# Side-chain swaps in a minibinder against a Dyella GNAT family N-acetyltransferase

The target was a GNAT family N-acetyltransferase from an unclassified Dyella.

Target sequence: MIKIERAVQADLRDVHALLDTCGLSTHDIFSSGALYWTARSNTALVGFCGLELGEGAALLRSVSVHHEHRRLGLARLLLEAVIAEAQTRAIHRIYLFSKDTGGFFETLGWREVPVDEVATTMRAAPQVRRYDEYGWYPNERAFRRDMQGSADGA

Starting binder sequence: MKKIDVEIYDLPKEEVQTYELDPDADINVLSPDGKLKLNAIDGSEVELSYEGAEITELDDGTVTLAVGDDLFVAIHYPTDDPAKQKRH

In silico complex, binder last:
Amino acid sequence: MIKIERAVQADLRDVHALLDTCGLSTHDIFSSGALYWTARSNTALVGFCGLELGEGAALLRSVSVHHEHRRLGLARLLLEAVIAEAQTRAIHRIYLFSKDTGGFFETLGWREVPVDEVATTMRAAPQVRRYDEYGWYPNERAFRRDMQGSADGA
Amino acid sequence: MKKIDVEIYDLPKEEVQTYELDPDADINVLSPDGKLKLNAIDGSEVELSYEGAEITELDDGTVTLAVGDDLFVAIHYPTDDPAKQKRH
């Protein structure tokens, strides 16, 4: 029933609508080399997220689930797709910024880290550039997931 | 510095062009000729047809234009009110 796929630009209308209903910014979608995923129930877009790429690290953004589908692990399915792709790209850690939802990510194995670690490591990422532009770091929290099971001290 | 950010997506080609406009720029999405004319801060000039577009205004004032499966445009207006800014 739920199908998770890499997003294409033809999804933009649906993506903007979903992000808007979730109170999330639509800036910078597909305007850089970031990766995106959609979750669909039949034709309806019910979930979305993006992964901005850096050197051996990545920044997860815009994790969104339609409120009618919020209860049952759709965010986990999106994260599983993200993690699978990150492993193929030799990404060693994934970051995110979250003011209000860190507890959810902590139940999934993420841990809080200093905002400065993310800002420095992901300096070229569009989301970091926006946070620099707006001066939002004093009010943010950041989280990190290490890519476990890879013997990739490489 | 406040700017209007315009993203223009060519959907068949999967290409996007981005432009920064003066925050006071007059962007007329109701022009009689169905043409959108943009003058970017860097001197670039862009003209595109939005005839037949579905035009939507989002809660933060972003305006989107969708022309079938060919073109999507997002016009992001700056806001001075942090309480109205959407999260990422």
């Amino acid at each position: 029933m739920i199908k998770i796929e890499r997003a294409v630009q033809a999804d933009l209308r649906d993506v903007h609508a979903l992000l808007d209903t979730c109170g999330l910014s639509t800036h910078d979608i597909f305007s850089s080399g970031a990766l995106y995923w959609t979750a669909r129930s039949n034709t309806a877009l019910v979930g979305f997220c993006g992964l901005e790429l850096g050197e051996g690290a990545a920044l997860l953004r815009s994790v969104s689930v339609h409120h009618e589908h919020r209860r049952l692990g759709l965010a986990r399915l999106l994260l599983e797709a993200v993690i699978a792709e990150a492993q193929t790209r030799a990404i060693h850690r994934i970051y995110l910024f979250s003011k209000d939802t860190g507890g959810f990510f902590e139940t999934l194995g993420w841990r809080e880290v200093p905002v400065d670690e993310v800002a420095t490591t992901m300096r070229a990422a569009p989301q970091v550039r926006r946070y620099d532009e707006y001066g939002w770091y004093p009010n943010e929290r950041a989280f990190r997931r290490d890519m476990q099971g890879s013997a990739d001290g490489a | 510095m406040k700017k209007i950010d315009v993203e223009i997506y060519d959907l068949p080609k999967e290409e996007v062009q981005t432009y920064e406009l003066d925050p006071d720029a007059d962007i007329n999405v109701l022009s009689p000729d169905g043409k959108l004319k943009l003058n970017a801060i860097d001197g670039s000039e862009v003209e595109l047809s939005y005839e037949g577009a579905e035009i939507t205004e989002l809660d933060d004032g972003t305006v989107t234009l969708a022309v079938g499966d060919d073109l999507f445009v997002a016009i992001h207006y700056p806001t001075d009110d942090p309480a109205k800014q959407k999260r990422h």

All structures and outcomes here were computed predictions, and none was confirmed by experiment.

## The binder's C-terminus and first strand

The first variant, H to Y at position 88, was far superior to the starting design by the score and became the reference. The starting design had no reliable pose. In the variant, the binder's terminal Y88 lay against target S25, H27, R61, Q127, R130 and W136, hydrogen-bonded to H27 and paired its backbone with that of S62. The larger ring and its hydroxyl probably supplied an anchor in this partly polar pocket.

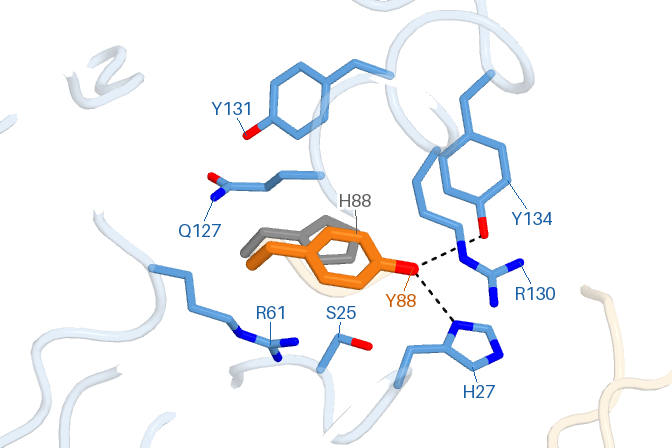
H to Y at position 88 near target H27, R61, Q127 and R130, with the old side chain gray, the new one orange and target residues blue. In every panel, a dashed line is a polar contact in that particular model; a bond that most other predictions lack is treated as absent in the text.

Swapping Y to R at position 9, in the binder's first strand, was predicted to be severely damaging, so Y9 stayed. The tyrosine had rested on target Q9, L12 and I29 and hydrogen-bonded to the I29 backbone. With arginine, the binder could not be placed confidently, suggesting that a flexible, charged chain suited this largely nonpolar patch poorly.

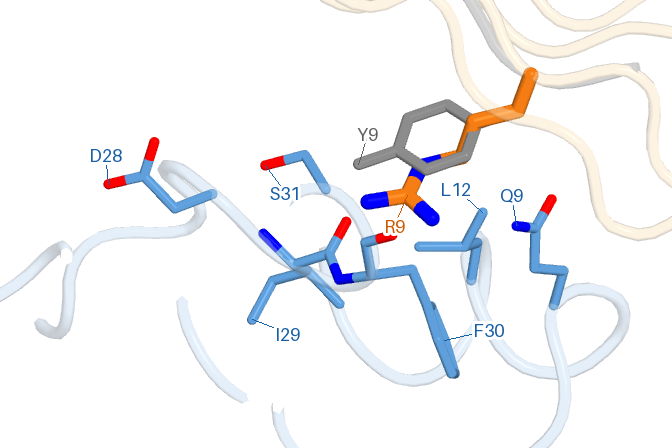
Y to R at position 9, overlaid on the earlier pose, near target Q9, L12 and I29.

## The central strands and the tail

A variant combining D to Q at position 10 with H to E at position 76 underperformed badly in silico and was dropped. Binder D10 had only grazed target Q9, while H76, in the seventh strand, had lain against target T26 and H27. No dependable pose remained. A negative charge near target D28 may have been unwelcome, but neither swap was tested alone.

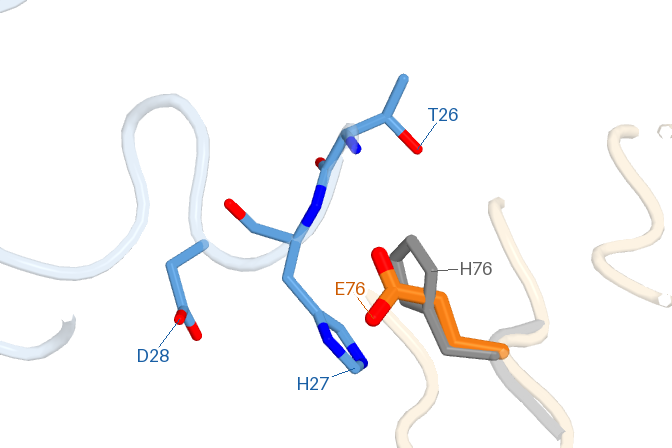
H to E at position 76, overlaid on the earlier pose, near target T26, H27 and D28.

The calculation disfavored T to Q at position 64 together with K to N at position 86, leaving the reference unchanged. In the sixth strand, Q64 turned a marginal contact with target H16 into a hydrogen bond. In the tail, N86 still met target G23, L24 and S25 but lacked the lysine's salt bridge to D20. Binder L11 also lost target Q9, and Y88 lost W136. These losses may have outweighed the new bond, although the swaps' effects could not be separated.

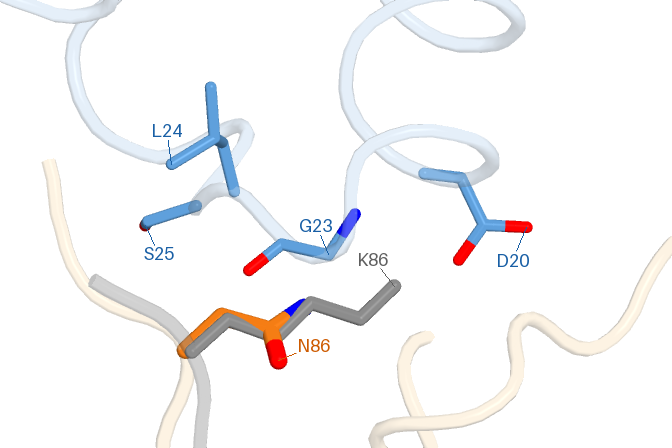
K to N at position 86, near target D20, G23, L24 and S25.

The swap of R to Q at position 87 was predicted to diminish binding and was not kept. Glutamine preserved the backbone hydrogen bond to target S25 but gave up the arginine's contact with K99 and salt bridge to E140. It apparently offered nothing in exchange.

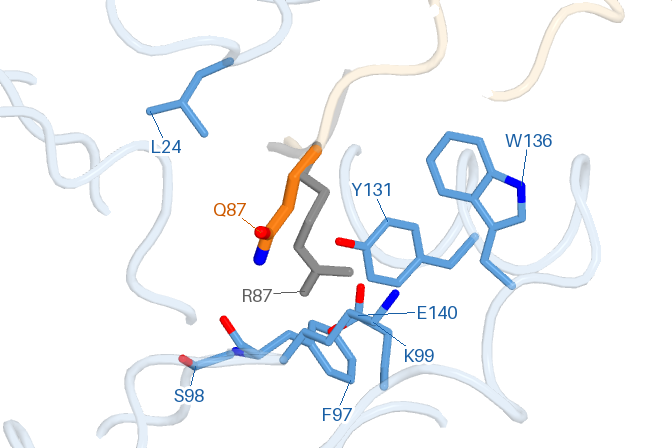
R to Q at position 87, near target K99, W136 and E140.

## The patch around target L12 and the adjoining loop

With Y to I at position 9, the binder was far inferior by the score, and tyrosine was retained. Isoleucine touched only target L12 and had no hydroxyl for the I29 backbone. New contacts elsewhere, including a salt bridge from binder K3 to target E133, came with the loss of Y88's hydrogen bonds to H27 and S62. Hydrophobicity alone seemed insufficient at position 9.

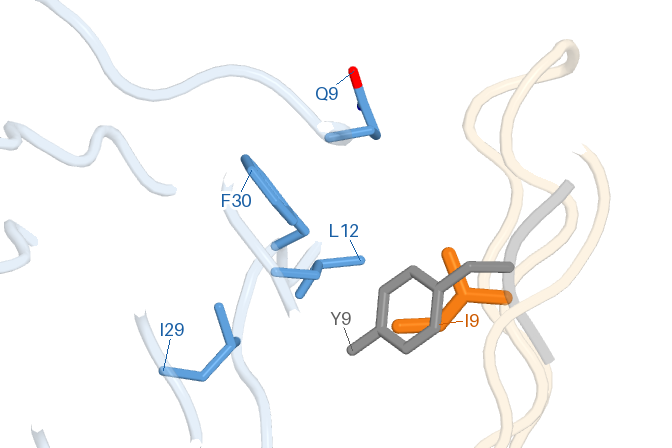
Y to I at position 9, near target Q9, L12, I29 and F30.

In the second strand, V to I at position 16 was predicted to be tolerated, with essentially no change, and the reference kept valine. Isoleucine maintained the contact with target S31 and also reached Q9 and F30. The extra contacts brought no evident benefit.

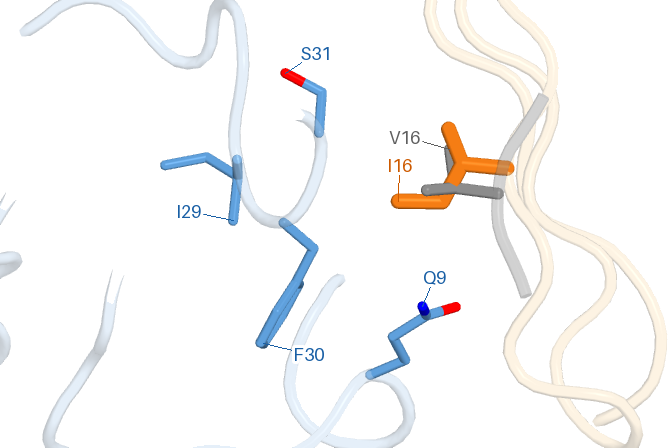
V to I at position 16, near target Q9, F30 and S31.

Changing H to Q at position 76 underperformed in silico and was set aside. Glutamine stayed against target H27 and hydrogen-bonded to both the side chain and backbone of T26, but binder Y88 lost its bonds to H27 and S62. The histidine ring may have supported the neighboring tail better than a flexible polar chain, consistent with the earlier glutamate variant.

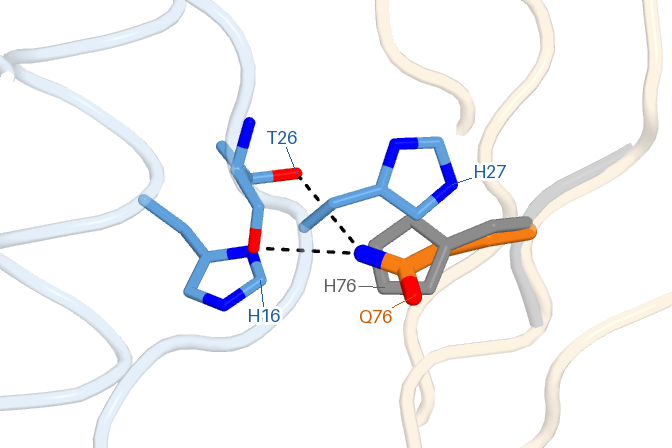
H to Q at position 76, near target H16, T26 and H27.

## The terminal pocket and the loop at target D28

Trimming Y to A at position 88 was strongly disfavored by the calculation, and the reference stood. The tyrosine had stretched between target S25, H27, R61, Q127, R130 and W136, and without it the pose became uncertain. A methyl group presumably could not fill that space.

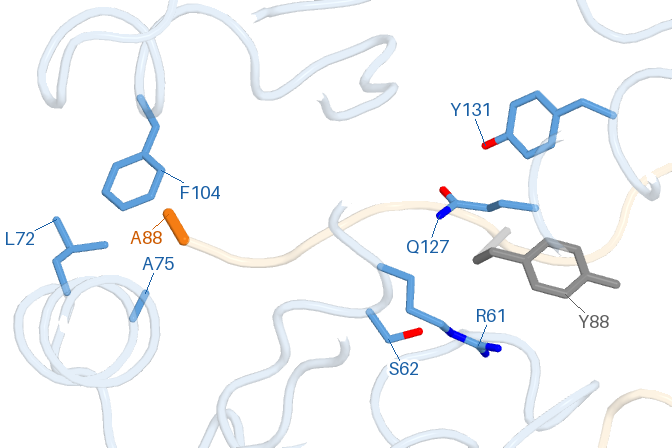
Y to A at position 88, overlaid on the earlier pose, near target R61, S62, Q127 and Y131.

The swap of E to M at position 7, in the first strand, was predicted to boost binding and gave a new reference. Glutamate had hydrogen-bonded to the backbone of target D28 but sat close to its negative side chain. Methionine lay against D28 and S31, probably relieving that repulsion. Binder D5, Y9 and Q85 gained contacts with target H27, F30 and Y137, respectively. The improvement came despite the loss of binder V16's contact with S31, K86's salt bridge to D20 and Y88's bond to H27.

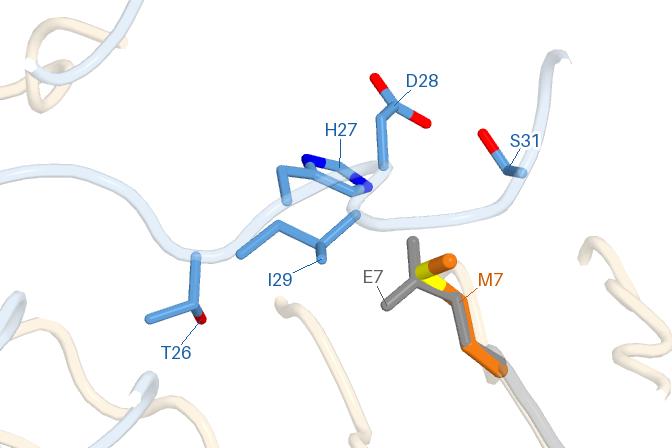
E to M at position 7, near target H27, D28 and S31.

Pairing I to V at position 8 with R to P at position 87 outperformed the reference in silico, and both swaps were carried forward. Neither residue at position 8 touched the target consistently. Proline kept the backbone bond to target S25 while giving up arginine's contacts with K99, Y137 and E140. Binder Q85 and K86 lost backbone bonds to Y137, and Q85 instead packed against and hydrogen-bonded to W136. Proline may have stiffened the tail usefully, which glutamine could not do, but its contribution was not isolated.

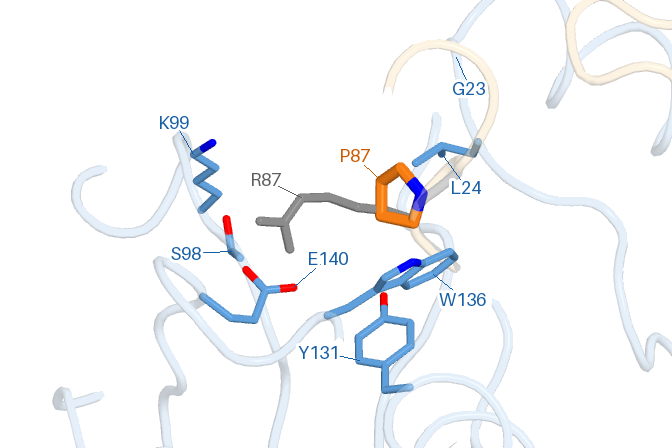
R to P at position 87, near target L24, K99, W136 and E140.

Reverting Y to H at position 88 was predicted to diminish binding sharply and was rejected. In this reference, tyrosine contacted target S25, H27, D28, R61, Q127, R130 and Y131, with hydrogen bonds to D28 and R130. Histidine kept the backbone bond to S62 but otherwise met only L24, and binder D59 came close to the like-charged target D20. The smaller ring appeared unable to span the pocket.

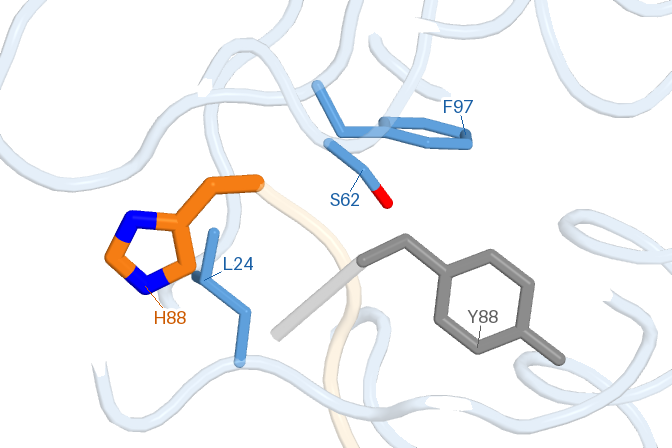
Y to H at position 88, with the old binder overlaid on the new pose, near target L24, S62 and F97.

## The target's helical surfaces

A swap of Y to T at position 9 proved far inferior by the score and was discarded. Threonine still touched target Q9 and L12 but lost F30 and the bond to the I29 backbone. Binder H76 gained bonds to target T26, while Y88 lost contact with D28 and D59 approached D20. Together with arginine and isoleucine, this suggested that the site needed both the ring and the reach of tyrosine's hydroxyl.

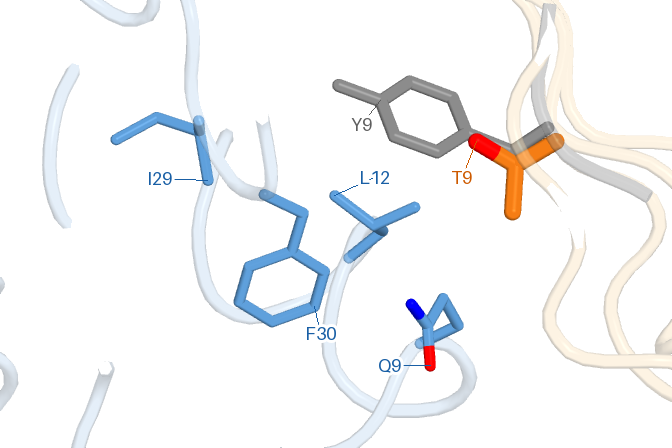
Y to T at position 9, near target Q9, L12, I29 and F30.

The combination of E to M at position 54 and K to R at position 86 was predicted to be highly damaging and was not adopted. Binder E54, in the fifth strand, had formed a salt bridge with target R13, and K86 had lain along G23, L24 and S25. The variant had no trustworthy pose. Losing the charge pair or enlarging the tail residue could each have contributed.

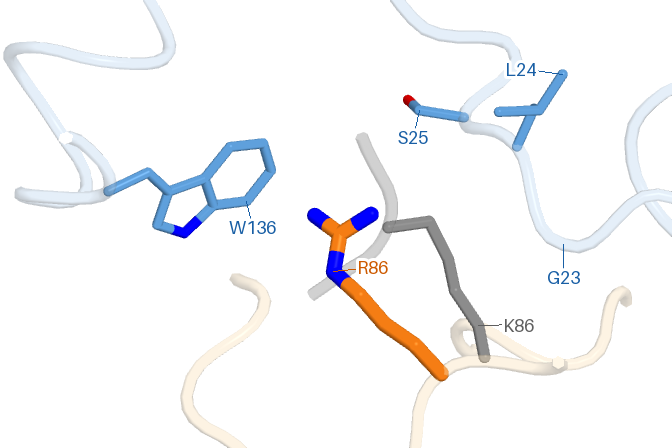
K to R at position 86, overlaid on the earlier pose, near target G23, L24, S25 and W136.

The calculation strongly disfavored K to Q at position 2 with A to Y at position 66, so neither was kept. Near the N-terminus, Q2 touched target Y134 as lysine had. In the sixth strand, Y66 pressed against target R13, which alanine had scarcely reached. Binder M7 lost S31, Y88 lost D28, and D59 neared D20. The added bulk may have shifted the binder, but the contacts did not establish which swap was responsible.

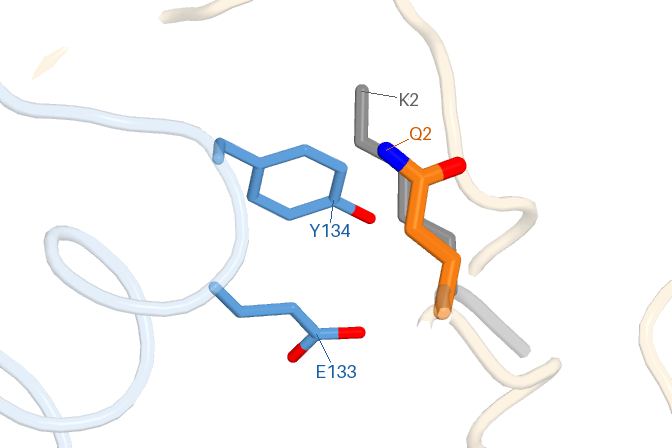
K to Q at position 2, near target E133 and Y134.

## The resulting interface

The best design carried M7, V8, P87 and Y88. It had a confident predicted interface and was far superior to the start by the score.

Best binder sequence: MKKIDVMVYDLPKEEVQTYELDPDADINVLSPDGKLKLNAIDGSEVELSYEGAEITELDDGTVTLAVGDDLFVAIHYPTDDPAKQKPY

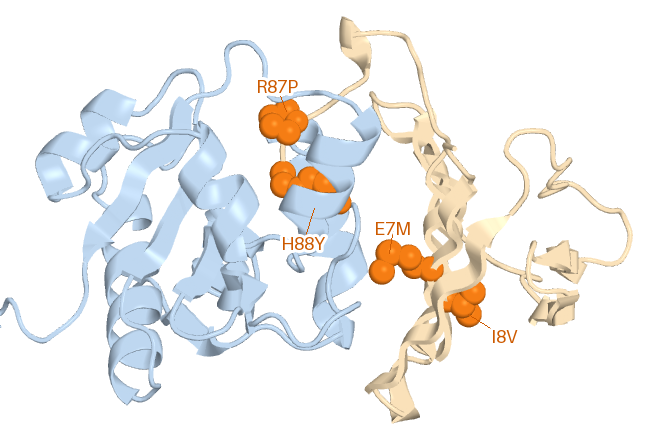
The whole final complex, with the target pale blue, the binder pale orange and side chains that differ from the start as orange spheres.

The predictions favored a tyrosine anchor at each of two binder positions. Y88 filled the pocket around target H27, R61, Q127 and R130, while Y9 covered Q9, L12 and F30 and bonded to the I29 backbone. They also favored uncharged methionine at position 7 beside target D28, histidine at 76 against T26 and H27, and a tail that kept its backbone bonds to S25 and S62. Support for P87 with V8, and for retaining K86 and the E54 salt bridge to target R13, came only from paired swaps.

The calculations argued against smaller or non-aromatic residues at either anchor, negative charge at position 7 and glutamine at 76 or 87. Added contacts did not help in variants where the anchors lost their own.